Scientist: How does a nanobody grip a surface where acidic side chains, which favor water, lie beside aromatic ones? That is the problem at this site on an Amylolactobacillus acetyltransferase.

The target is: MNITWHIKPFNKLSTMELFGLVRLRIAVFVTEQQITEPELDDQDLESYHVFGTDETGRVVGVARFFFEDSKLLVGRVAVDQSLRHAHIGSRMLIAIEDYVREHNLAETIYLHAQLYIKDFYLSLGYEPIGDIFLEADIKHIMMAKKLN

The starting binder is: QVQLQESGGGLVAAGGSLRLSCAASGNSFRPRLMGWYRQAPGKERELVASIFFAGLAIYADSVKGRFTISRDNAKNTVYLAMASLKPEDTAVYYCAADGRSRSYSDLYSPEGFDYWGQGTQVTVSS

Predicted complex (target, then binder):
Amino acid sequence: MNITWHIKPFNKLSTMELFGLVRLRIAVFVTEQQITEPELDDQDLESYHVFGTDETGRVVGVARFFFEDSKLLVGRVAVDQSLRHAHIGSRMLIAIEDYVREHNLAETIYLHAQLYIKDFYLSLGYEPIGDIFLEADIKHIMMAKKLN
Amino acid sequence: QVQLQESGGGLVAAGGSLRLSCAASGNSFRPRLMGWYRQAPGKERELVASIFFAGLAIYADSVKGRFTISRDNAKNTVYLAMASLKPEDTAVYYCAADGRSRSYSDLYSPEGFDYWGQGTQVTVSS
Repeated sequence: MNITWHIKPFNKLSTMELFGLVRLRIAVFVTEQQITEPELDDQDLESYHVFGTDETGRVVGVARFFFEDSKLLVGRVAVDQSLRHAHIGSRMLIAIEDYVREHNLAETIYLHAQLYIKDFYLSLGYEPIGDIFLEADIKHIMMAKKLN
Repeated sequence: QVQLQESGGGLVAAGGSLRLSCAASGNSFRPRLMGWYRQAPGKERELVASIFFAGLAIYADSVKGRFTISRDNAKNTVYLAMASLKPEDTAVYYCAADGRSRSYSDLYSPEGFDYWGQGTQVTVSS
């Protein structure tokens, strides 16, 4: 499956790009996972937005990253439900890591992983740090990967 | 220890231009937001412009179309290009930076910033 990865700050998104990435986030976090906390938040305004498009232009993977306390934090990681067996999530994280390294944005990537998917990030070289915490009433753990 | 250093202030005739800069010192300091506030004598400190790390900029209505904020993340430096200057732009201009997560509503309030420069005087003669 051929996927084109895009990484753009909020103010460089077209309206159709924003619509596509938000539609996928809502499908995964609201419709599928039934999270009742507001899906869009103020961190979207300050973020780089990551999205992958298939050959038809459909958004099949999304994430965002921003700086918090001088740390680069990745969040809102989601993959189209029908495509989760195609390694899109790992390809997306690699694209983010390559971008961060190429632009010298940070030496370490941090993320708040939902606890049930910790092993996915472990397989990509992320390591847990600190204690389990709740976010939107879901268990999370902070994970980090030092880039070479 | 984070320190902010402004430069570029001075005296300029109405209609003129100035460019302010502010460099942040401190290893590993990556503020999510940098910006400029100003304070005229007897007035409250007010937002001029601010810019997120990723490049979204916010301007006070009084300066839109005349001022442009930009930042160089590699140099940890923010710039304010001021054009079409008016006597009412006369003030001390302060650089500000935010190193912590904050709500969007705090973007317009000076109380929401952790780090401040010493200020640079801009005087626009009529």

Colleague: Every structure and outcome here is computed, not measured. Numbering runs sequentially along each chain, without an antibody scheme, and substitutions are always in the binder.

Scientist: The first candidate combines Arg30Asp, Phe52Lys and Ser101Lys. In CDR1, Arg30 contacts target Phe67, Ser70 and the Leu105 backbone. CDR2's Phe52 rests against target Glu46, and CDR3's Ser101 against Glu68. What happens?

Colleague: Predicted affinity falls sharply, and no reliable pose emerges. The three substitutions' effects cannot be separated.

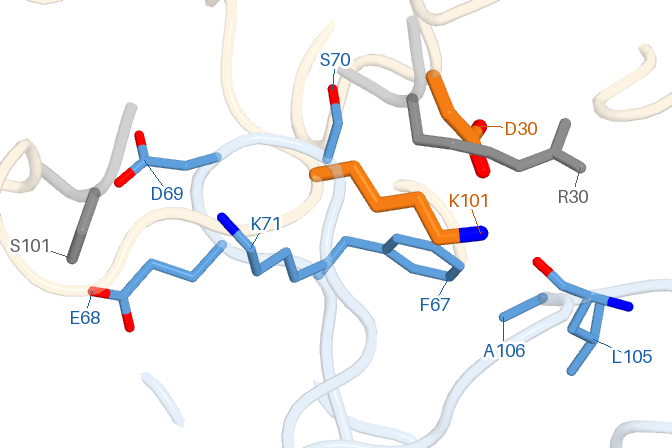
Arg30Asp and Ser101Lys are overlaid on the earlier pose near target Phe67, Glu68 and Ser70, with old side chains gray, new ones orange and target residues blue. Throughout, dashed lines are the polar contacts of just the one model drawn; the text counts only contacts that most of the models share.

Scientist: What about Ser101Lys with Tyr104Phe? Ser101 touches target Glu68, while CDR3's Tyr104 lies against target Asp42 and Leu45, its backbone hydrogen-bonding to Asp42.

Colleague: The pair scores far below the start, with no dependable placement. Adding positive charge near acids is apparently not enough.

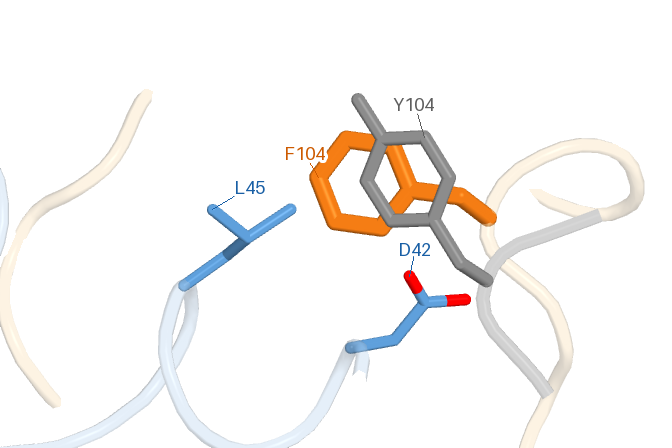
Tyr104Phe is shown with target Asp42 and Leu45.

Scientist: And Tyr104Ser alone, removing the ring that meets target Asp42 and Leu45?

Colleague: Predicted affinity is about level, so the start remains the running best. Serine keeps the backbone bond and adds a side-chain hydrogen bond to target Asp42, perhaps offsetting the lost packing.

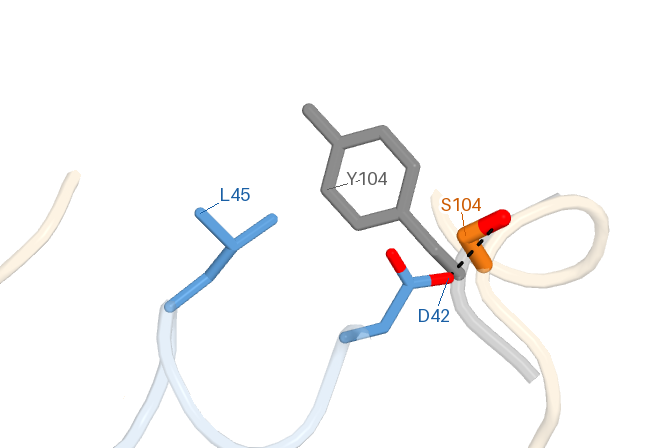
Tyr104Ser appears beside target Asp42 and Leu45.

Scientist: Next come Phe52Leu, Arg100Thr and Ser101Leu. Phe52 and Ser101 meet target Glu46 and Glu68, while CDR3's Arg100 only grazes Asp69.

Colleague: This candidate underperforms badly in silico. Without a trustworthy pose, contacts cannot say why.

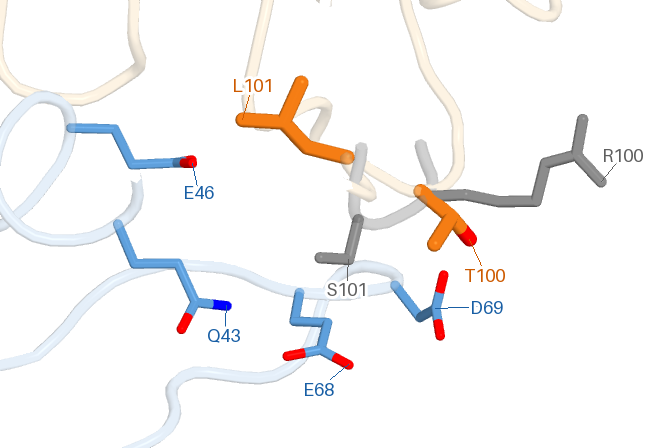
Ser101Leu and Arg100Thr are overlaid on the earlier pose near target Gln43, Glu46, Glu68 and Asp69.

Scientist: Suppose Gly99Arg accompanies Ser101Lys? Ser101 sits against target Glu68, and Gly99, in CDR3, shares a backbone-to-backbone hydrogen bond with target Asp69.

Colleague: The predicted effect is strongly negative, and the placement is uncertain. Every candidate replacing Ser101 has fared poorly so far, though none isolates it.

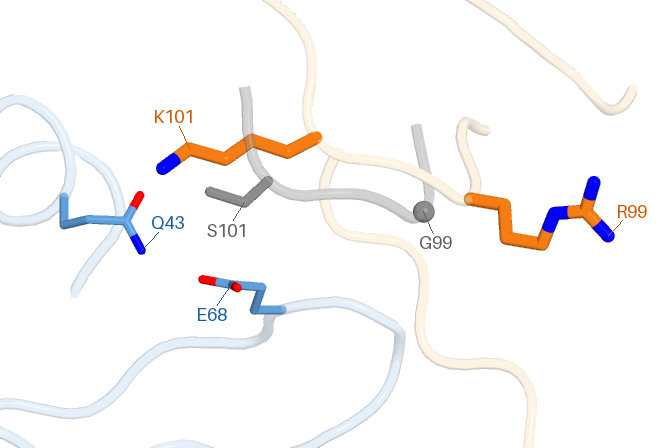
Gly99Arg and Ser101Lys are drawn with target Gln43 and Glu68.

Scientist: How do Arg30Gly, Phe53Ile and Leu56Tyr fare together? Arg30 reaches target Phe67, Ser70 and Leu105. In CDR2, Phe53 nestles against target Tyr48, Phe67 and Leu105, and Leu56 against target Asn11 and Leu45.

Colleague: They score far below the start, and the model cannot place the binder securely. Stripping Arg30 and the Phe53 ring from one hydrophobic patch might be responsible, but so might the bulkier tyrosine.

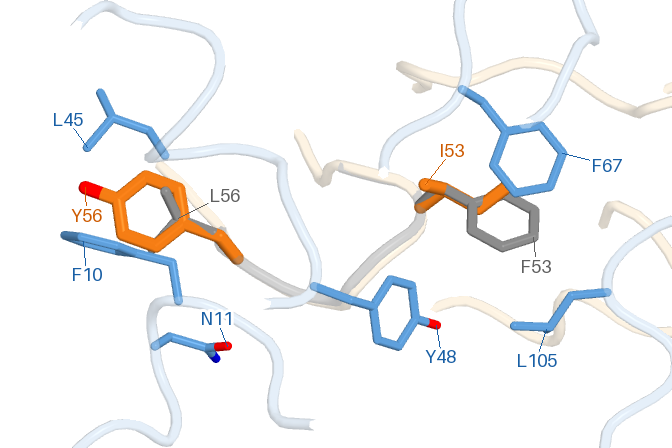
Leu56Tyr and Phe53Ile are overlaid on the earlier pose near target Asn11, Leu45, Tyr48, Phe67 and Leu105.

Scientist: What does Ser101Asn do by itself at the contact with target Glu68?

Colleague: Predicted affinity is much lower, with no convincing pose. Even a modestly larger polar residue is costly, which suggests tight space or exacting hydrogen-bond geometry.

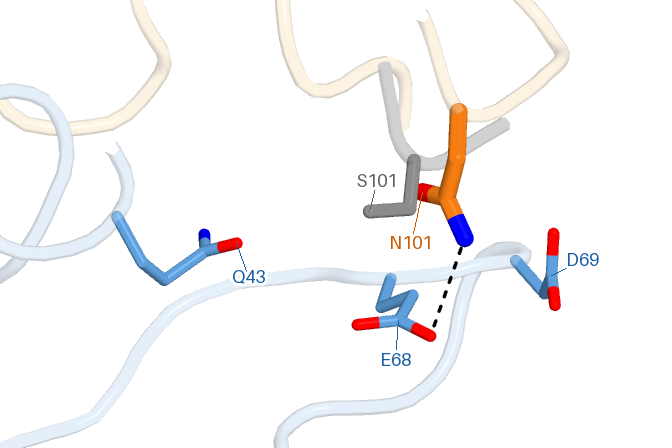
Ser101Asn is shown with target Gln43, Glu68 and Asp69.

Scientist: And Gly99Ile alone, where glycine offers target Asp69 only a backbone hydrogen bond?

Colleague: It outperforms the start in silico and becomes the running best. Isoleucine keeps that bond and lays its side chain against Asp69. The added contact may help, and a branched residue may also steady a loop that glycine leaves flexible.

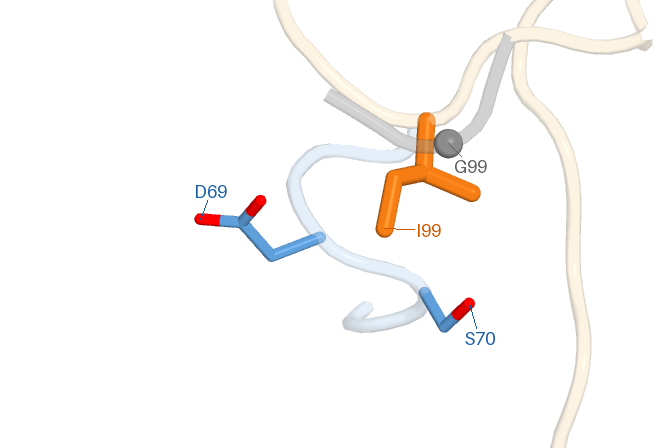
Gly99Ile appears beside target Asp69 and Ser70.

Scientist: With Ile99 in place, Ser101 hydrogen-bonds to target Gln43 and Glu68, reaching Glu68 through its backbone too. What does Ser101Ile do?

Colleague: Predicted affinity falls steeply. Isoleucine still touches Glu68 but loses those bonds, and new ones from binder Arg30 and Tyr104 to the backbones of target Leu105 and Asp42 do not compensate. This polar spot seems to favor a small hydroxyl side chain.

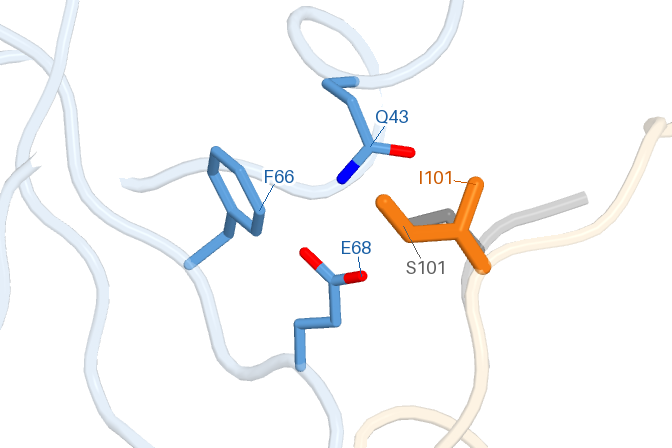
Ser101Ile is drawn with target Gln43, Phe66 and Glu68.

Scientist: Consider Phe29Tyr, Arg30Trp and Phe52Leu. CDR1's Phe29 just brushes target Ser70, Arg30 contacts target Phe67 and Ser70, and Phe52 leans on target Glu46.

Colleague: The candidate scores far below the running best and lacks a credible pose. No single substitution can be blamed.

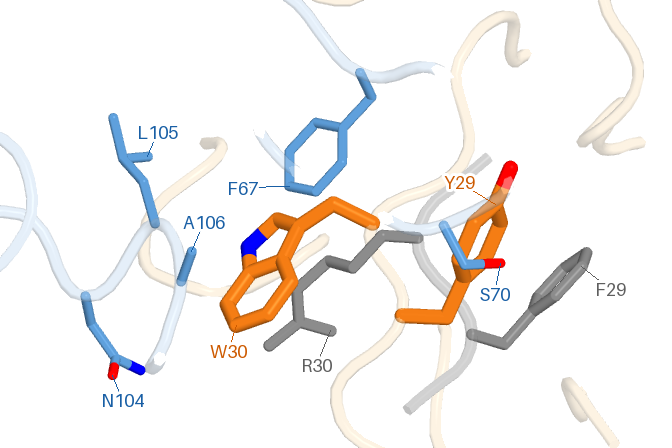
Arg30Trp and Phe29Tyr are shown with target Phe67, Ser70 and Leu105.

Scientist: What about Ile99Thr with Ser103Arg? Ile99 lies against target Asp69, while Ser103, also in CDR3, makes only faint contact with target Asp42.

Colleague: Predicted affinity rises, and both pass into the running best. Arg103 forms salt bridges with target Glu37 and Asp41 and a backbone-to-backbone bond with Asp42, although target Arg76 puts a like charge nearby. Binder Tyr104 gains packing against target Pro38 and Asp41, and the backbone of binder Ser105 bonds to Asp42. Thr99 keeps only its backbone bond. Engaging the acidic loop is the likeliest explanation, but neither substitution is isolated.

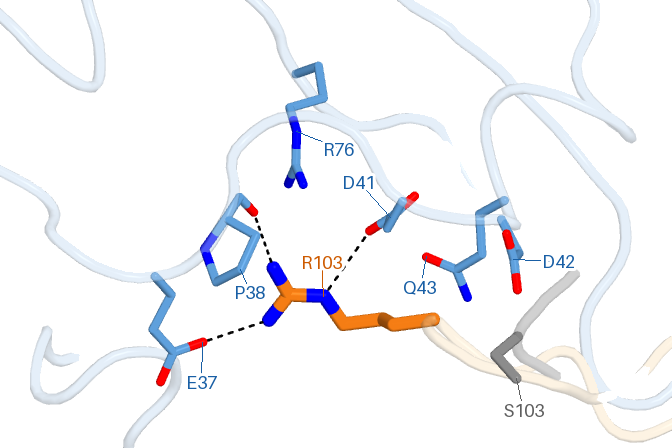
Ser103Arg is shown near target Glu37, Asp41, Asp42 and Arg76, with the old binder overlaid on the new pose.

Scientist: Now take Gly55Leu in CDR2, where glycine merely skims target Asn11.

Colleague: The predicted effect is negative and large, with no reliable placement. That faint contact does not explain it. Perhaps the loop needs a backbone shape that glycine adopts easily, or has no room for a side chain.

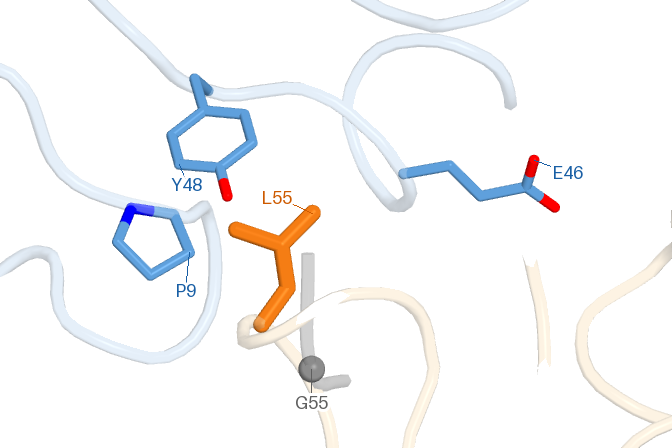
Gly55Leu appears with target Pro9, Glu46 and Tyr48.

Scientist: How about Ser28Asn, Arg30Lys and Thr99Ile? CDR1's Ser28 now hardly meets target Ser70, Arg30 rests on target Phe67 and Ser70 with a backbone bond to the latter, and Thr99 bonds to the backbone of target Asp69.

Colleague: Predicted affinity is higher, and all three carry forward. The Asn28 backbone bonds to target Ser70. Lys30 keeps arginine's contacts and adds a hydrogen bond to the backbone of target Leu105, while Ile99 restores packing against Asp69. Together they may seat the binder more snugly, though their shares are unknown.

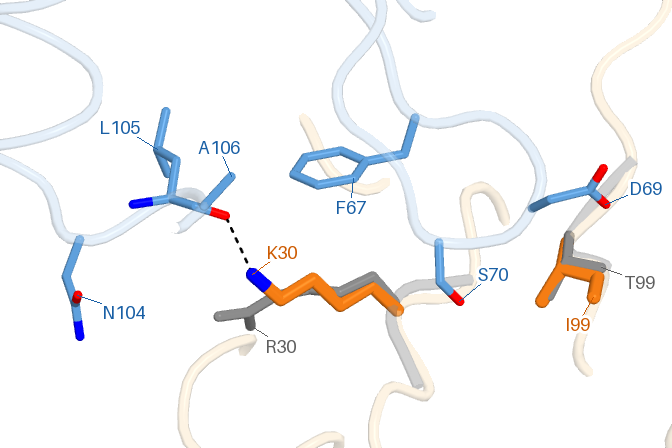
Arg30Lys and Thr99Ile are drawn with target Phe67, Asp69, Ser70 and Leu105.

Scientist: Another candidate joins Phe29Ile, Gly55Ala and Ile99Val. Phe29 and Gly55 only graze target Ser70 and Asn11, whereas Ile99 both packs against and bonds to target Asp69.

Colleague: It underperforms the running best heavily in silico, and its pose is uncertain. That fits a need for Gly55, but the other substitutions could also contribute.

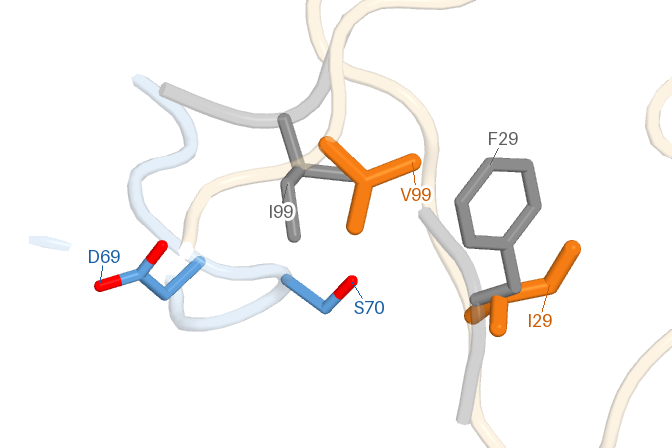
Ile99Val and Phe29Ile are overlaid on the earlier pose near target Asp69 and Ser70.

Scientist: And Leu33Arg, at a CDR1 position with no consistent target contact?

Colleague: Predicted affinity is essentially unchanged, so Leu33 stays. Arginine finds no steady partner either, and neighboring binder Arg32 gains contact with target Phe67 without evident benefit.

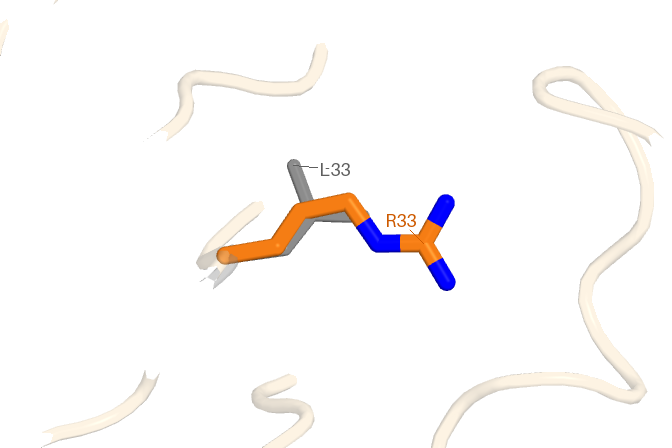
Leu33Arg is shown with no target residue near enough to draw.

Scientist: Which design is best overall?

Colleague: The one carrying Ser28Asn, Arg30Lys, Gly99Ile and Ser103Arg. It scores far above the start, with a confidently predicted interface.

Its sequence is: QVQLQESGGGLVAAGGSLRLSCAASGNNFKPRLMGWYRQAPGKERELVASIFFAGLAIYADSVKGRFTISRDNAKNTVYLAMASLKPEDTAVYYCAADIRSRRYSDLYSPEGFDYWGQGTQVTVSS

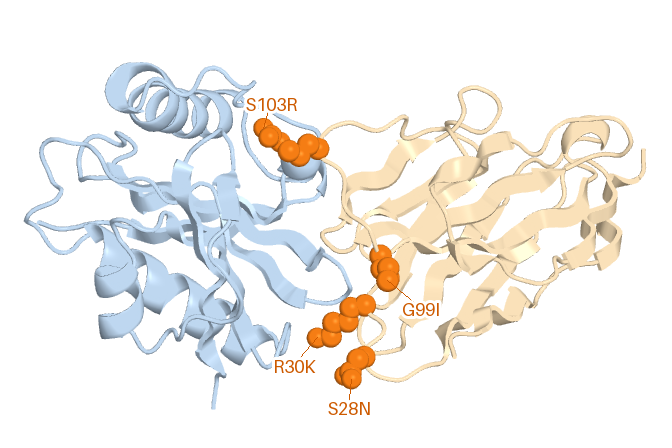
The whole final complex shows the target in pale blue, the binder in pale orange and the side chains differing from the start as orange spheres.

Scientist: So what does this target want from a binder?

Colleague: In CDR3, the predictions favor a small hydrogen-bonding serine at 101 among target Gln43, Glu46 and Glu68, and isoleucine at 99 against target Asp69. As parts of combinations, they favor arginine at 103 facing target Glu37 and Asp41, asparagine at 28, and a long, positive lysine at 30 across target Phe67. The best model also retains Arg32 and Phe52 at target Glu46, aromatic Phe53 on the hydrophobic patch, and Leu56 against target Leu45, although none is tested alone. Position 104 tolerates serine in the starting design.

The predictions argue against larger residues at 101, side chains at 55, and adding positive charge merely because an acid is close.